Side-chain requirements of a nanobody directed at a Flavobacterium DUF4298 protein

The target, a DUF4298 domain-containing protein from Flavobacterium, is represented by this sequence: MSRDNMDNLWNEVIKVLQVVKSKITSEIDLLWTHYNSVEELRSEINRIDYLLKDKNEKGLELLGYLFAPTGTFQEISMQNEWIEEYINLSSEFDTLYKILKT

The starting binder is a nanobody (VHH) with this sequence: EVQLVESGGGLVQPGGSLRLSCAASGFTISTKRMSWVRQAPGKGLEWIGTIFRLGATVYNPSLKSLVTISRDNSKNTLYLQMNSLRAEDTATYYCAAANVLSGLRDLSDFEYWGQGTTVTVSS

Backbone model:
């Protein structure tokens, strides 16, 4: 795969994460997650964003845990009424992960 | 009912440019990964490129300098811009849609295909 193709796919993952970030408001319900505050969740997301911008595969791994079934993004999407968008974003991420992982 | 309709094909001289359109109905184009694929007479299918749900584009490296994929979400339409056309670019051009891709060139992943539009590059 060309370097330009790889760069564009990494950028698509970053866009997926940015859409999730836009759903995380100060009023978000975190009851079924291990996060103690919205700030804790946002801090982890910012760390993942940094790793993805560096094309560090650890960013993909960490994001994968958040997208996993019964993971954080599934739980908060159900509690905050965006489960359909979560399903679409998770599908996009799974496709990108498969292609980017070498 | 999902439908993809390509248009814009025809006869063009070598060195010319052409823009193909793919009008989608029955779904919102930005909810799927959309691809252009071509088939030259007597040849197999050749993947041209793909636009991802959030806008990233990837291309067949051998065609990258000659093609640009774009979409207009307000018109629910996918485009293929082709430049510097040569006789070997004579083909039927298809657009296709998929929810999931296992790889960039795995054409079996596509759920919906257009009927195609024919481009003939001839002096």
């Amino acid at each position: 795969m060309s370097r330009d193709n790889m760069d564009n796919l990494w950028n698509e993952v970053i866009k997926v994460l940015q859409v999730v970030k836009s759903k995380i408001t100060s009023e978000i319900d975190l009851l079924w997650t291990h996060y103690n505050s919205v700030e804790e969740l946002r801090s982890e997301i910012n760390r993942i964003d940094y790793l993805l911008k560096d094309k560090n595969e650890k960013g993909l791994e960490l994001l994968g845990y958040l997208f996993a079934p019964t993971g954080t993004f599934q739980e908060i999407s159900m509690q905050n009424e965006w489960i359909e968008e979560y399903i679409n974003l998770s599908s996009e991420f799974d496709t990108l992960y498969k292609i980017l992982k070498t | 009912e999902v439908q993809l309709v390509e248009s814009g094909g025809g006869l063009v001289q070598p060195g010319g440019s052409l823009r193909l359109s793919c009008a989608a109905s029955g779904f919102t184009i930005s909810t799927k990964r959309m691809s252009w694929v071509r088939q030259a007479p007597g040849k197999g299918l050749e993947w041209i490129g793909t636009i991802f749900r959030l806008g990233a584009t990837v291309y067949n490296p051998s065609l990258k300098s000659l093609v640009t994929i774009s979409r207009d979400n307000s018109k629910n339409t996918l485009y293929l811009q082709m430049n510097s056309l040569r006789a070997e670019d004579t083909a039927t051009y298809y657009c296709a849609a998929a929810n999931v891709l296992s790889g960039l060139r795995d054409l079996s992943d596509f759920e919906y295909w257009g009927q195609g539009t024919t481009v003939t590059v001839s002096s």

The site is largely helical and combines two stretches of the target, one near the N-terminus and one around E92 to I99. The binder's CDR2 runs along the first, its backbone hydrogen bonding to target N5, N8, E12 and K15. Binder L54 and V58 rest on this stretch, while F52 spans both. Around them, binder R33 in CDR1 pairs with target E92, framework K64 pairs with target D4, and L104 in CDR3 lies against target M1 and I99.

Residues are numbered sequentially along each chain, without an antibody numbering scheme. All structures and binding changes described here are computational predictions, not experimental observations. Each step mutates the running best and is judged against it.

Step 1. V58N replaces a CDR2 valine that rests against target N5 and L9. The mutation is predicted to be strongly damaging, and no reliable bound structure emerges. A polar amide is probably a poor partner for the nonpolar side chain of target L9.

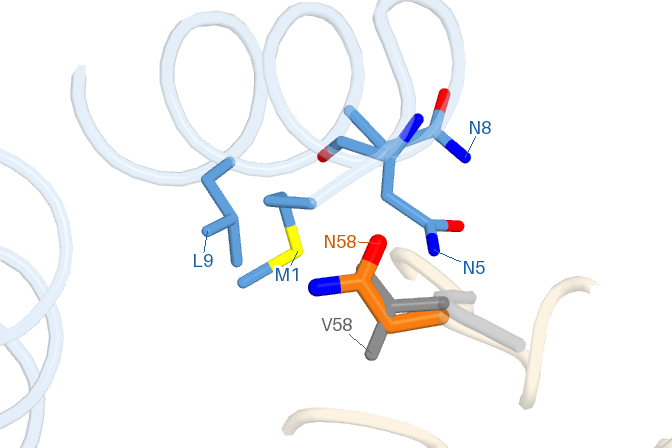
V58N, with the old side chain in gray, the new one in orange, and target M1, N5, N8 and L9 in blue. Throughout, dashed lines are the polar contacts of just the one model drawn; the discussion ignores those that don't recur across predictions.

Step 2. In CDR3, V100G removes a side chain that only grazes target S91 and T95. Its removal is predicted to be severely damaging. The glycine stays in marginal contact with T95, and the backbone of binder R53 loses its hydrogen bond to target E12. Such light contacts hardly explain the size of the effect; glycine may loosen a loop that valine helps to shape.

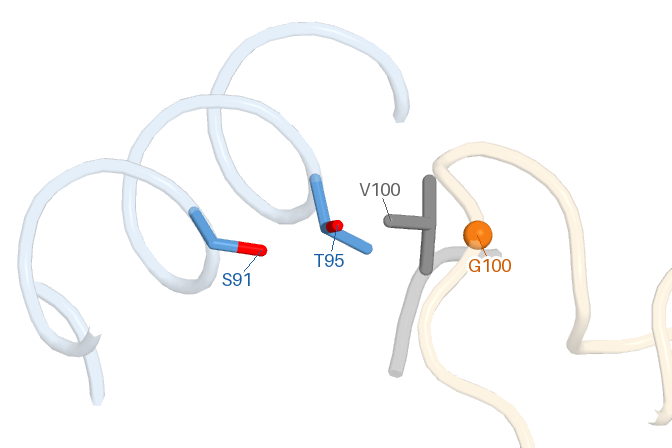
V100G beside target S91 and T95.

Step 3. Binder L54, in CDR2, lies against target E12, K15 and V16, and its backbone hydrogen bonds to E12 and K15. L54N is predicted to be highly damaging, and the variant cannot be placed on the target with confidence. Asparagine is close to leucine in size, which suggests that V16 and the aliphatic stems of E12 and K15 need a hydrophobic partner.

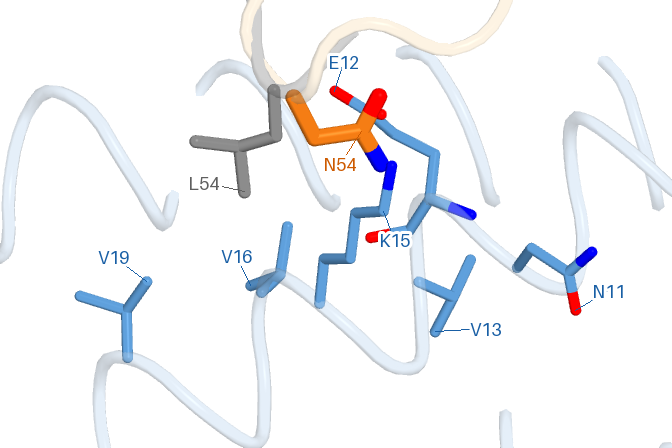
L54N overlaid on the earlier design's pose, among target residues including E12, K15, V16 and V19.

Step 4. A56S adds a hydroxyl to a CDR2 alanine that contacts target N8 and E12 and bonds to E12 through its backbone. The mutation is predicted to be advantageous, and the variant becomes the running best. Serine keeps these contacts and adds hydrogen bonds to target E12 and K15, although binder G55 loses its backbone bond to E12. The gain plausibly comes from a polar group small enough to engage the charged pair without crowding it.

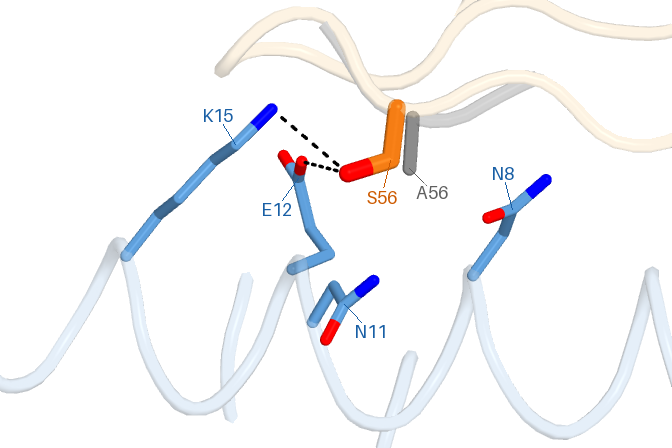
A56S with target N8, N11, E12 and K15.

Step 5. L54G deletes the CDR2 side chain that covers target E12, K15 and V16. The predicted effect is strongly damaging. Glycine retains the backbone bonds to E12 and K15 but none of the packing. Nearby, binder F52 shifts from target I99 toward E92, and binder R53 loses its backbone bond to E12 and its contact with N88. Backbone bonding at position 54 thus appears insufficient without a nonpolar side chain.

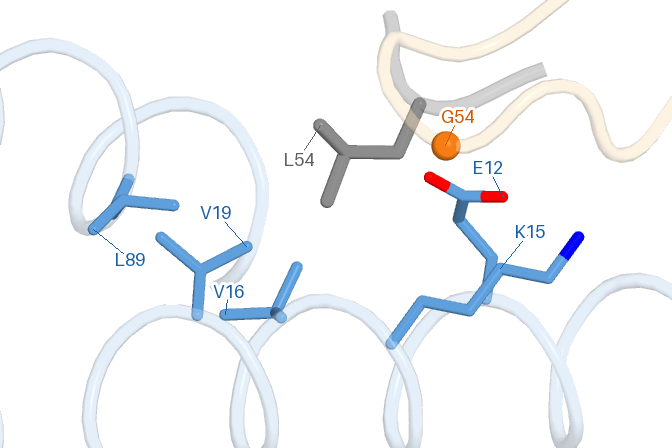
L54G with target E12, K15, V16, V19 and L89.

Step 6. S102W puts a bulky indole in place of a CDR3 serine that just brushes target K98. This is predicted to be severely damaging. Tryptophan makes only a glancing contact with target T95. Binder L54 gains contact with target V19, but F52 and R53 no longer pack against target I99 and E92, respectively. The large ring may disturb the seating of the nanobody while offering little in return.

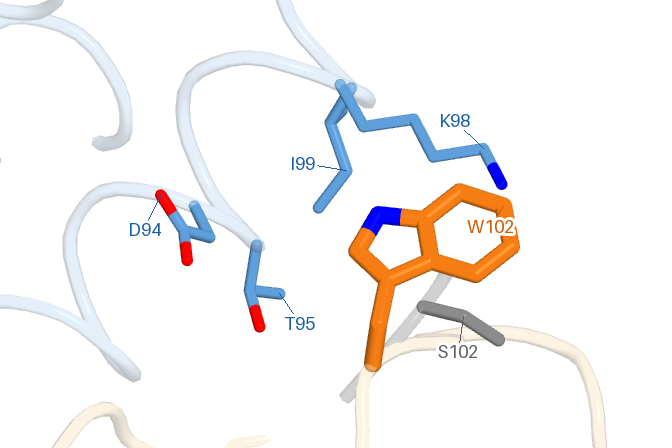
S102W near target D94, T95, K98 and I99, with the old binder overlaid on the new pose.

Step 7. The ring of binder F52, in CDR2, sits among target L9, E12, L96 and I99. Exchanging it for lysine, F52K, is predicted to be highly damaging, and leaves no trustworthy model of the complex. Although E12 offers an opposite charge, the pocket is mostly hydrophobic and probably cannot accommodate a buried amine.

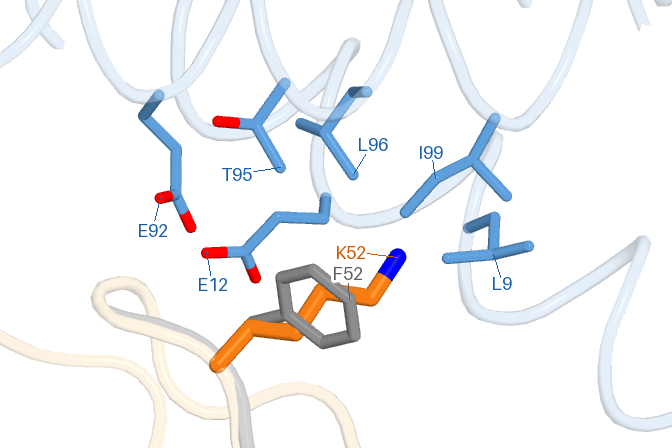
F52K overlaid on the earlier design's pose, with target L9, E12, E92, T95, L96 and I99.

Step 8. T57Q lengthens a CDR2 residue whose backbone hydrogen bonds to target N8. It is predicted to be tolerated, with no appreciable change, and the running best keeps threonine. Glutamine makes the same bond, as expected of an interaction that does not use the side chain.

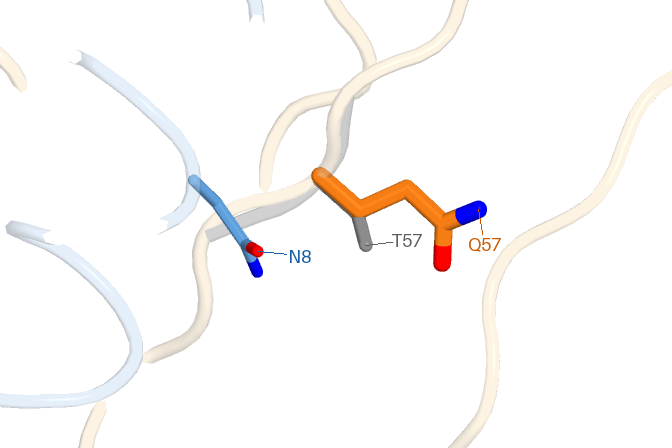
T57Q next to target N8.

Step 9. R105Q neutralizes a CDR3 arginine that has no persistent contact with the target. The change is predicted to be advantageous and is carried forward. Glutamine likewise makes no lasting contact. Elsewhere, binder R53 trades a salt bridge with target E85 for a hydrogen bond to the backbone of target N88, and binder R33 loses a hydrogen bond to target T95. These shifts do not clearly explain the gain, which may be an indirect effect on the loop.

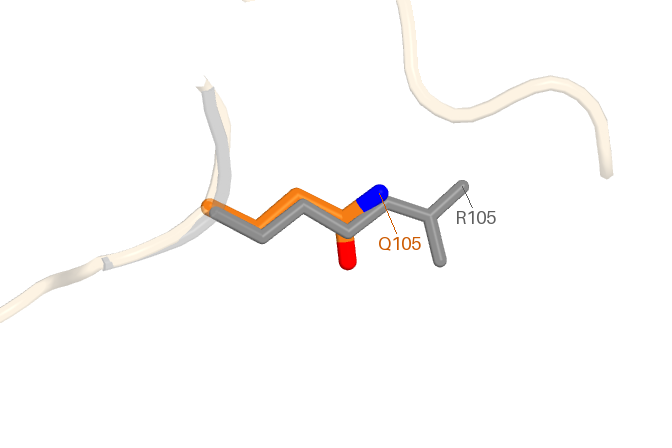
R105Q, with no target residue near enough to be drawn.

Step 10. V58Y places an aromatic ring where the CDR2 valine meets target N5 and L9. The substitution is predicted to be strongly damaging. Tyrosine still touches both residues, but binder K64 loses its packing and salt bridge with target D4. Binder Y59 and K64 now engage target R3, and R33 regains its bond to target T95. The extra bulk probably displaces this edge of the interface; taken with V58N, the result suggests a need for a compact nonpolar residue.

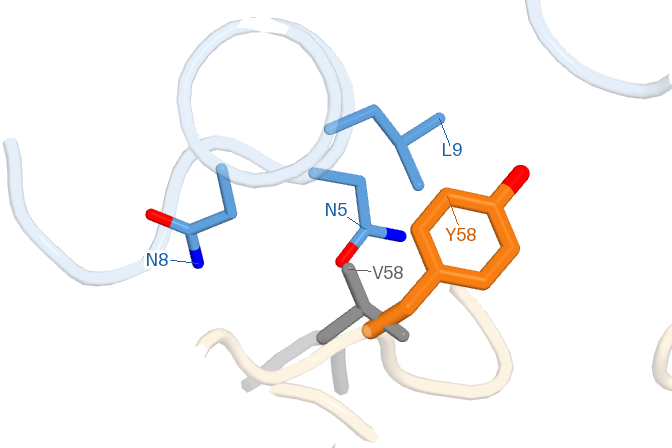
V58Y with target N5, N8 and L9.

Step 11. In CDR1, R33I replaces an arginine that forms a salt bridge with target E92 and leans on T95. Isoleucine is predicted to be advantageous and joins the running best. It keeps the T95 contact without the salt bridge, while binder V100 settles against target S91 and the L101 backbone bonds to T95. Binder F52 loses contact with target I99, and R53 its bond to target N88. A shorter, uncharged side chain may let CDR3 approach the helix closely enough to outweigh these losses.

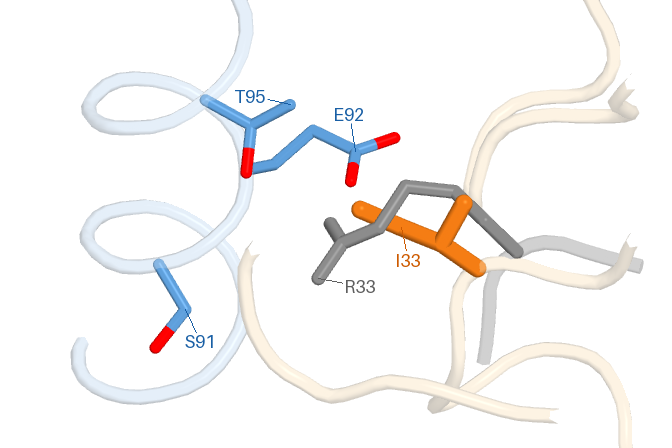
R33I with target S91, E92 and T95.

Step 12. D109E extends an acidic CDR3 residue that makes no stable contact with the target. Predicted binding is essentially unchanged, so the mutation is tolerated but not retained. Glutamate also stays out of the interface, and with the charge conserved it presumably alters little.

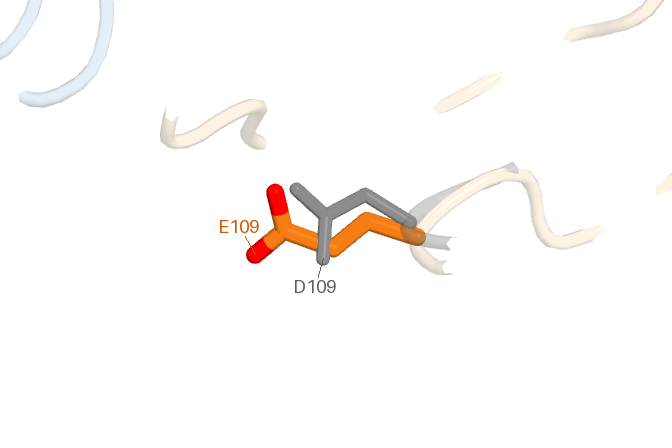
D109E, with no target residue within drawing range.

Step 13. Binder N99, in CDR3, only skims target S91 and T95. N99F is predicted to be tolerated, leaving the running best as it is. The ring packs against target I87 and S91, and binder L104 gains contact with target M1. These additions bring no clear benefit, perhaps because they lie at the rim of the site.

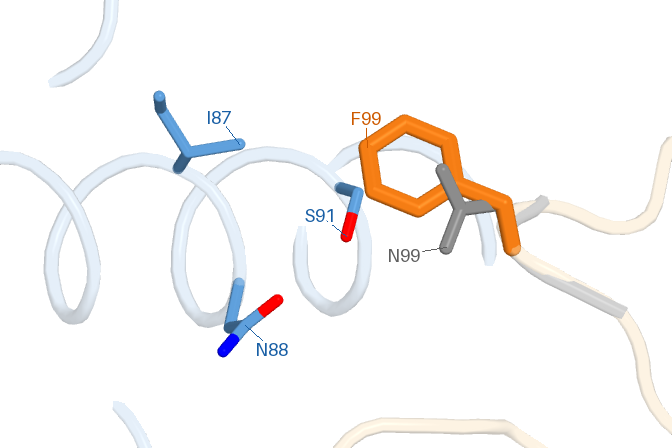
N99F with target I87, N88 and S91.

Step 14. Q105G strips the side chain from a CDR3 position with no lasting target contact. The prediction is neutral: glycine is tolerated, and glutamine stays in the running best. No contact appears. Since the two residues perform alike, the gain at step 9 probably owes more to removing arginine than to introducing glutamine.

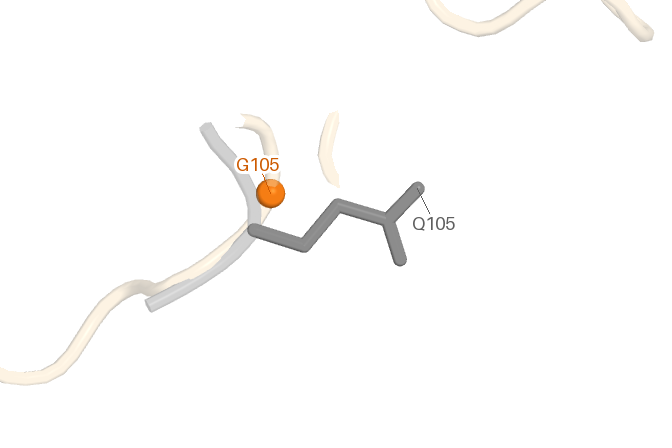
Q105G, with no target residue close enough to show.

Step 15. Y59T removes the ring from a CDR2 residue whose main chain hydrogen bonds to target N5. Threonine is predicted to be tolerated, with no real gain, and is not adopted. The bond persists, suggesting that this position, like 57, contributes chiefly through its backbone.

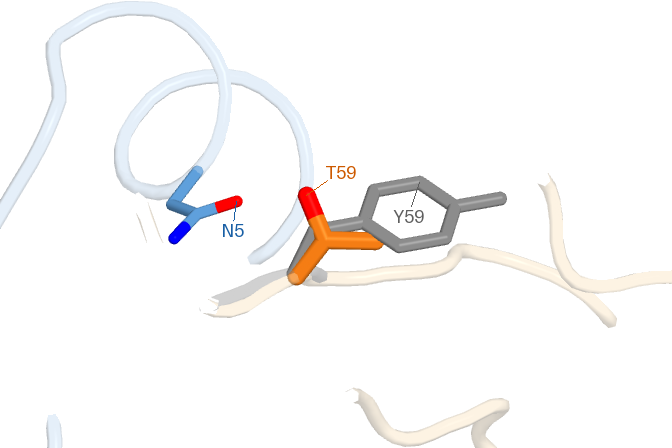
Y59T next to target N5.

Step 16. F52N substitutes a small amide for the CDR2 ring, which in the running best contacts target L9, E12, E92 and L96. The mutation is predicted to be severely damaging, with no dependable binding pose. A neutral polar residue fares poorly here, as lysine does, so the likely common cause is loss of the hydrophobic ring between the two target stretches.

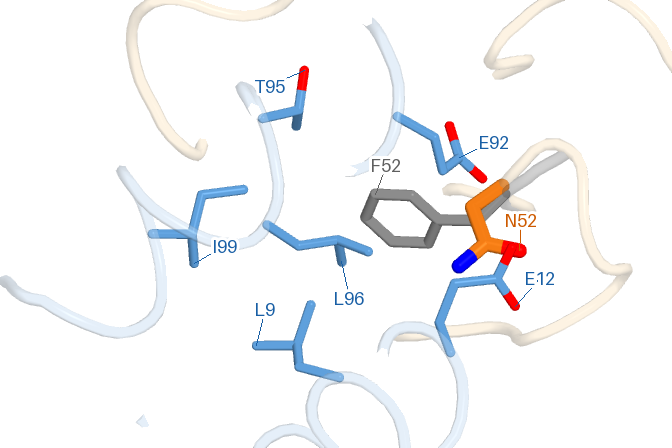
F52N overlaid on the earlier design's pose, with target L9, E12, E92, T95, L96 and I99.

Step 17. L54V shortens the CDR2 leucine, which now covers target E12, K15, V16 and V19 and bonds through its backbone to E12 and K15. Valine is predicted to be tolerated, performing about as well as leucine, which is kept. It preserves the packing but loses the bond to K15, while binder G55 regains its backbone bond to target E12. Set beside L54N and L54G, this suggests that hydrophobic character matters more than exact length.

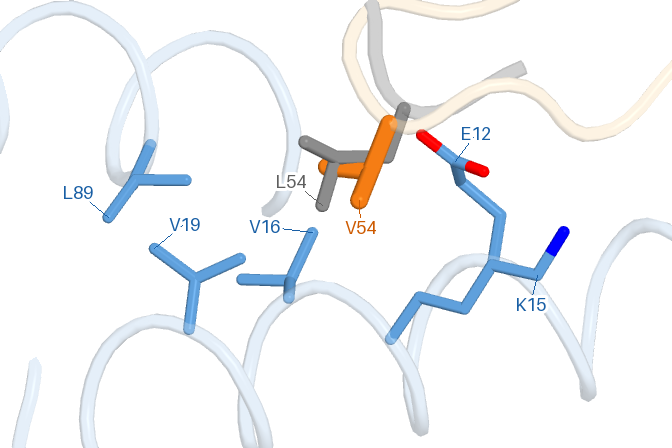
L54V with target E12, K15, V16, V19 and L89.

The best design overall carries R33I+A56S+R105Q. It has a confidently modelled interface and is predicted to bind far better than the start. Its sequence is: EVQLVESGGGLVQPGGSLRLSCAASGFTISTKIMSWVRQAPGKGLEWIGTIFRLGSTVYNPSLKSLVTISRDNSKNTLYLQMNSLRAEDTATYYCAAANVLSGLQDLSDFEYWGQGTTVTVSS

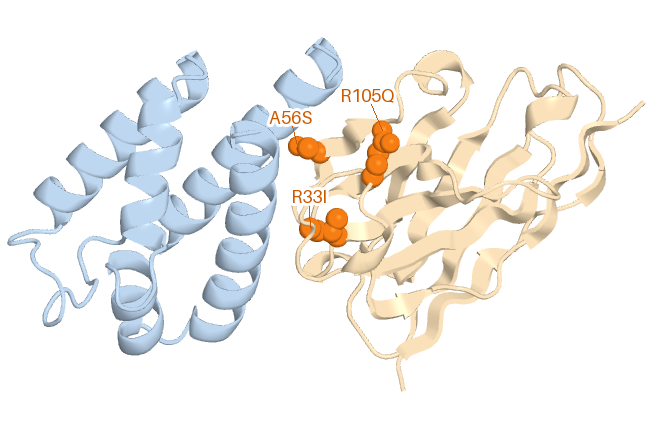
The final complex, with the target in pale blue, the binder in pale orange and the side chains of R33I+A56S+R105Q as orange spheres.

Against this target, the predictions favor an interface carried by CDR2. Its core is a hydrophobic ring at binder position 52 against target L9 and L96, an aliphatic leucine or valine at 54 over target V16 and V19, and a compact nonpolar residue at 58 beside target L9. Serine is preferred to alanine at 56, where it reaches target E12 and K15. Binder positions 57 and 59 bond through the backbone and accept the substitutions tried, while framework K64 pairs with target D4 at the edge.

Along the target helix bearing S91 and T95, the predictions favor isoleucine over arginine at binder position 33, valine over glycine at 100, and serine over tryptophan at 102. Away from the interface, an uncharged residue appears preferable to arginine at 105. The changes to avoid, on this computed evidence, are polar residues at 52, 54 or 58, glycine at 54 or 100, and large aromatic rings at 58 or 102.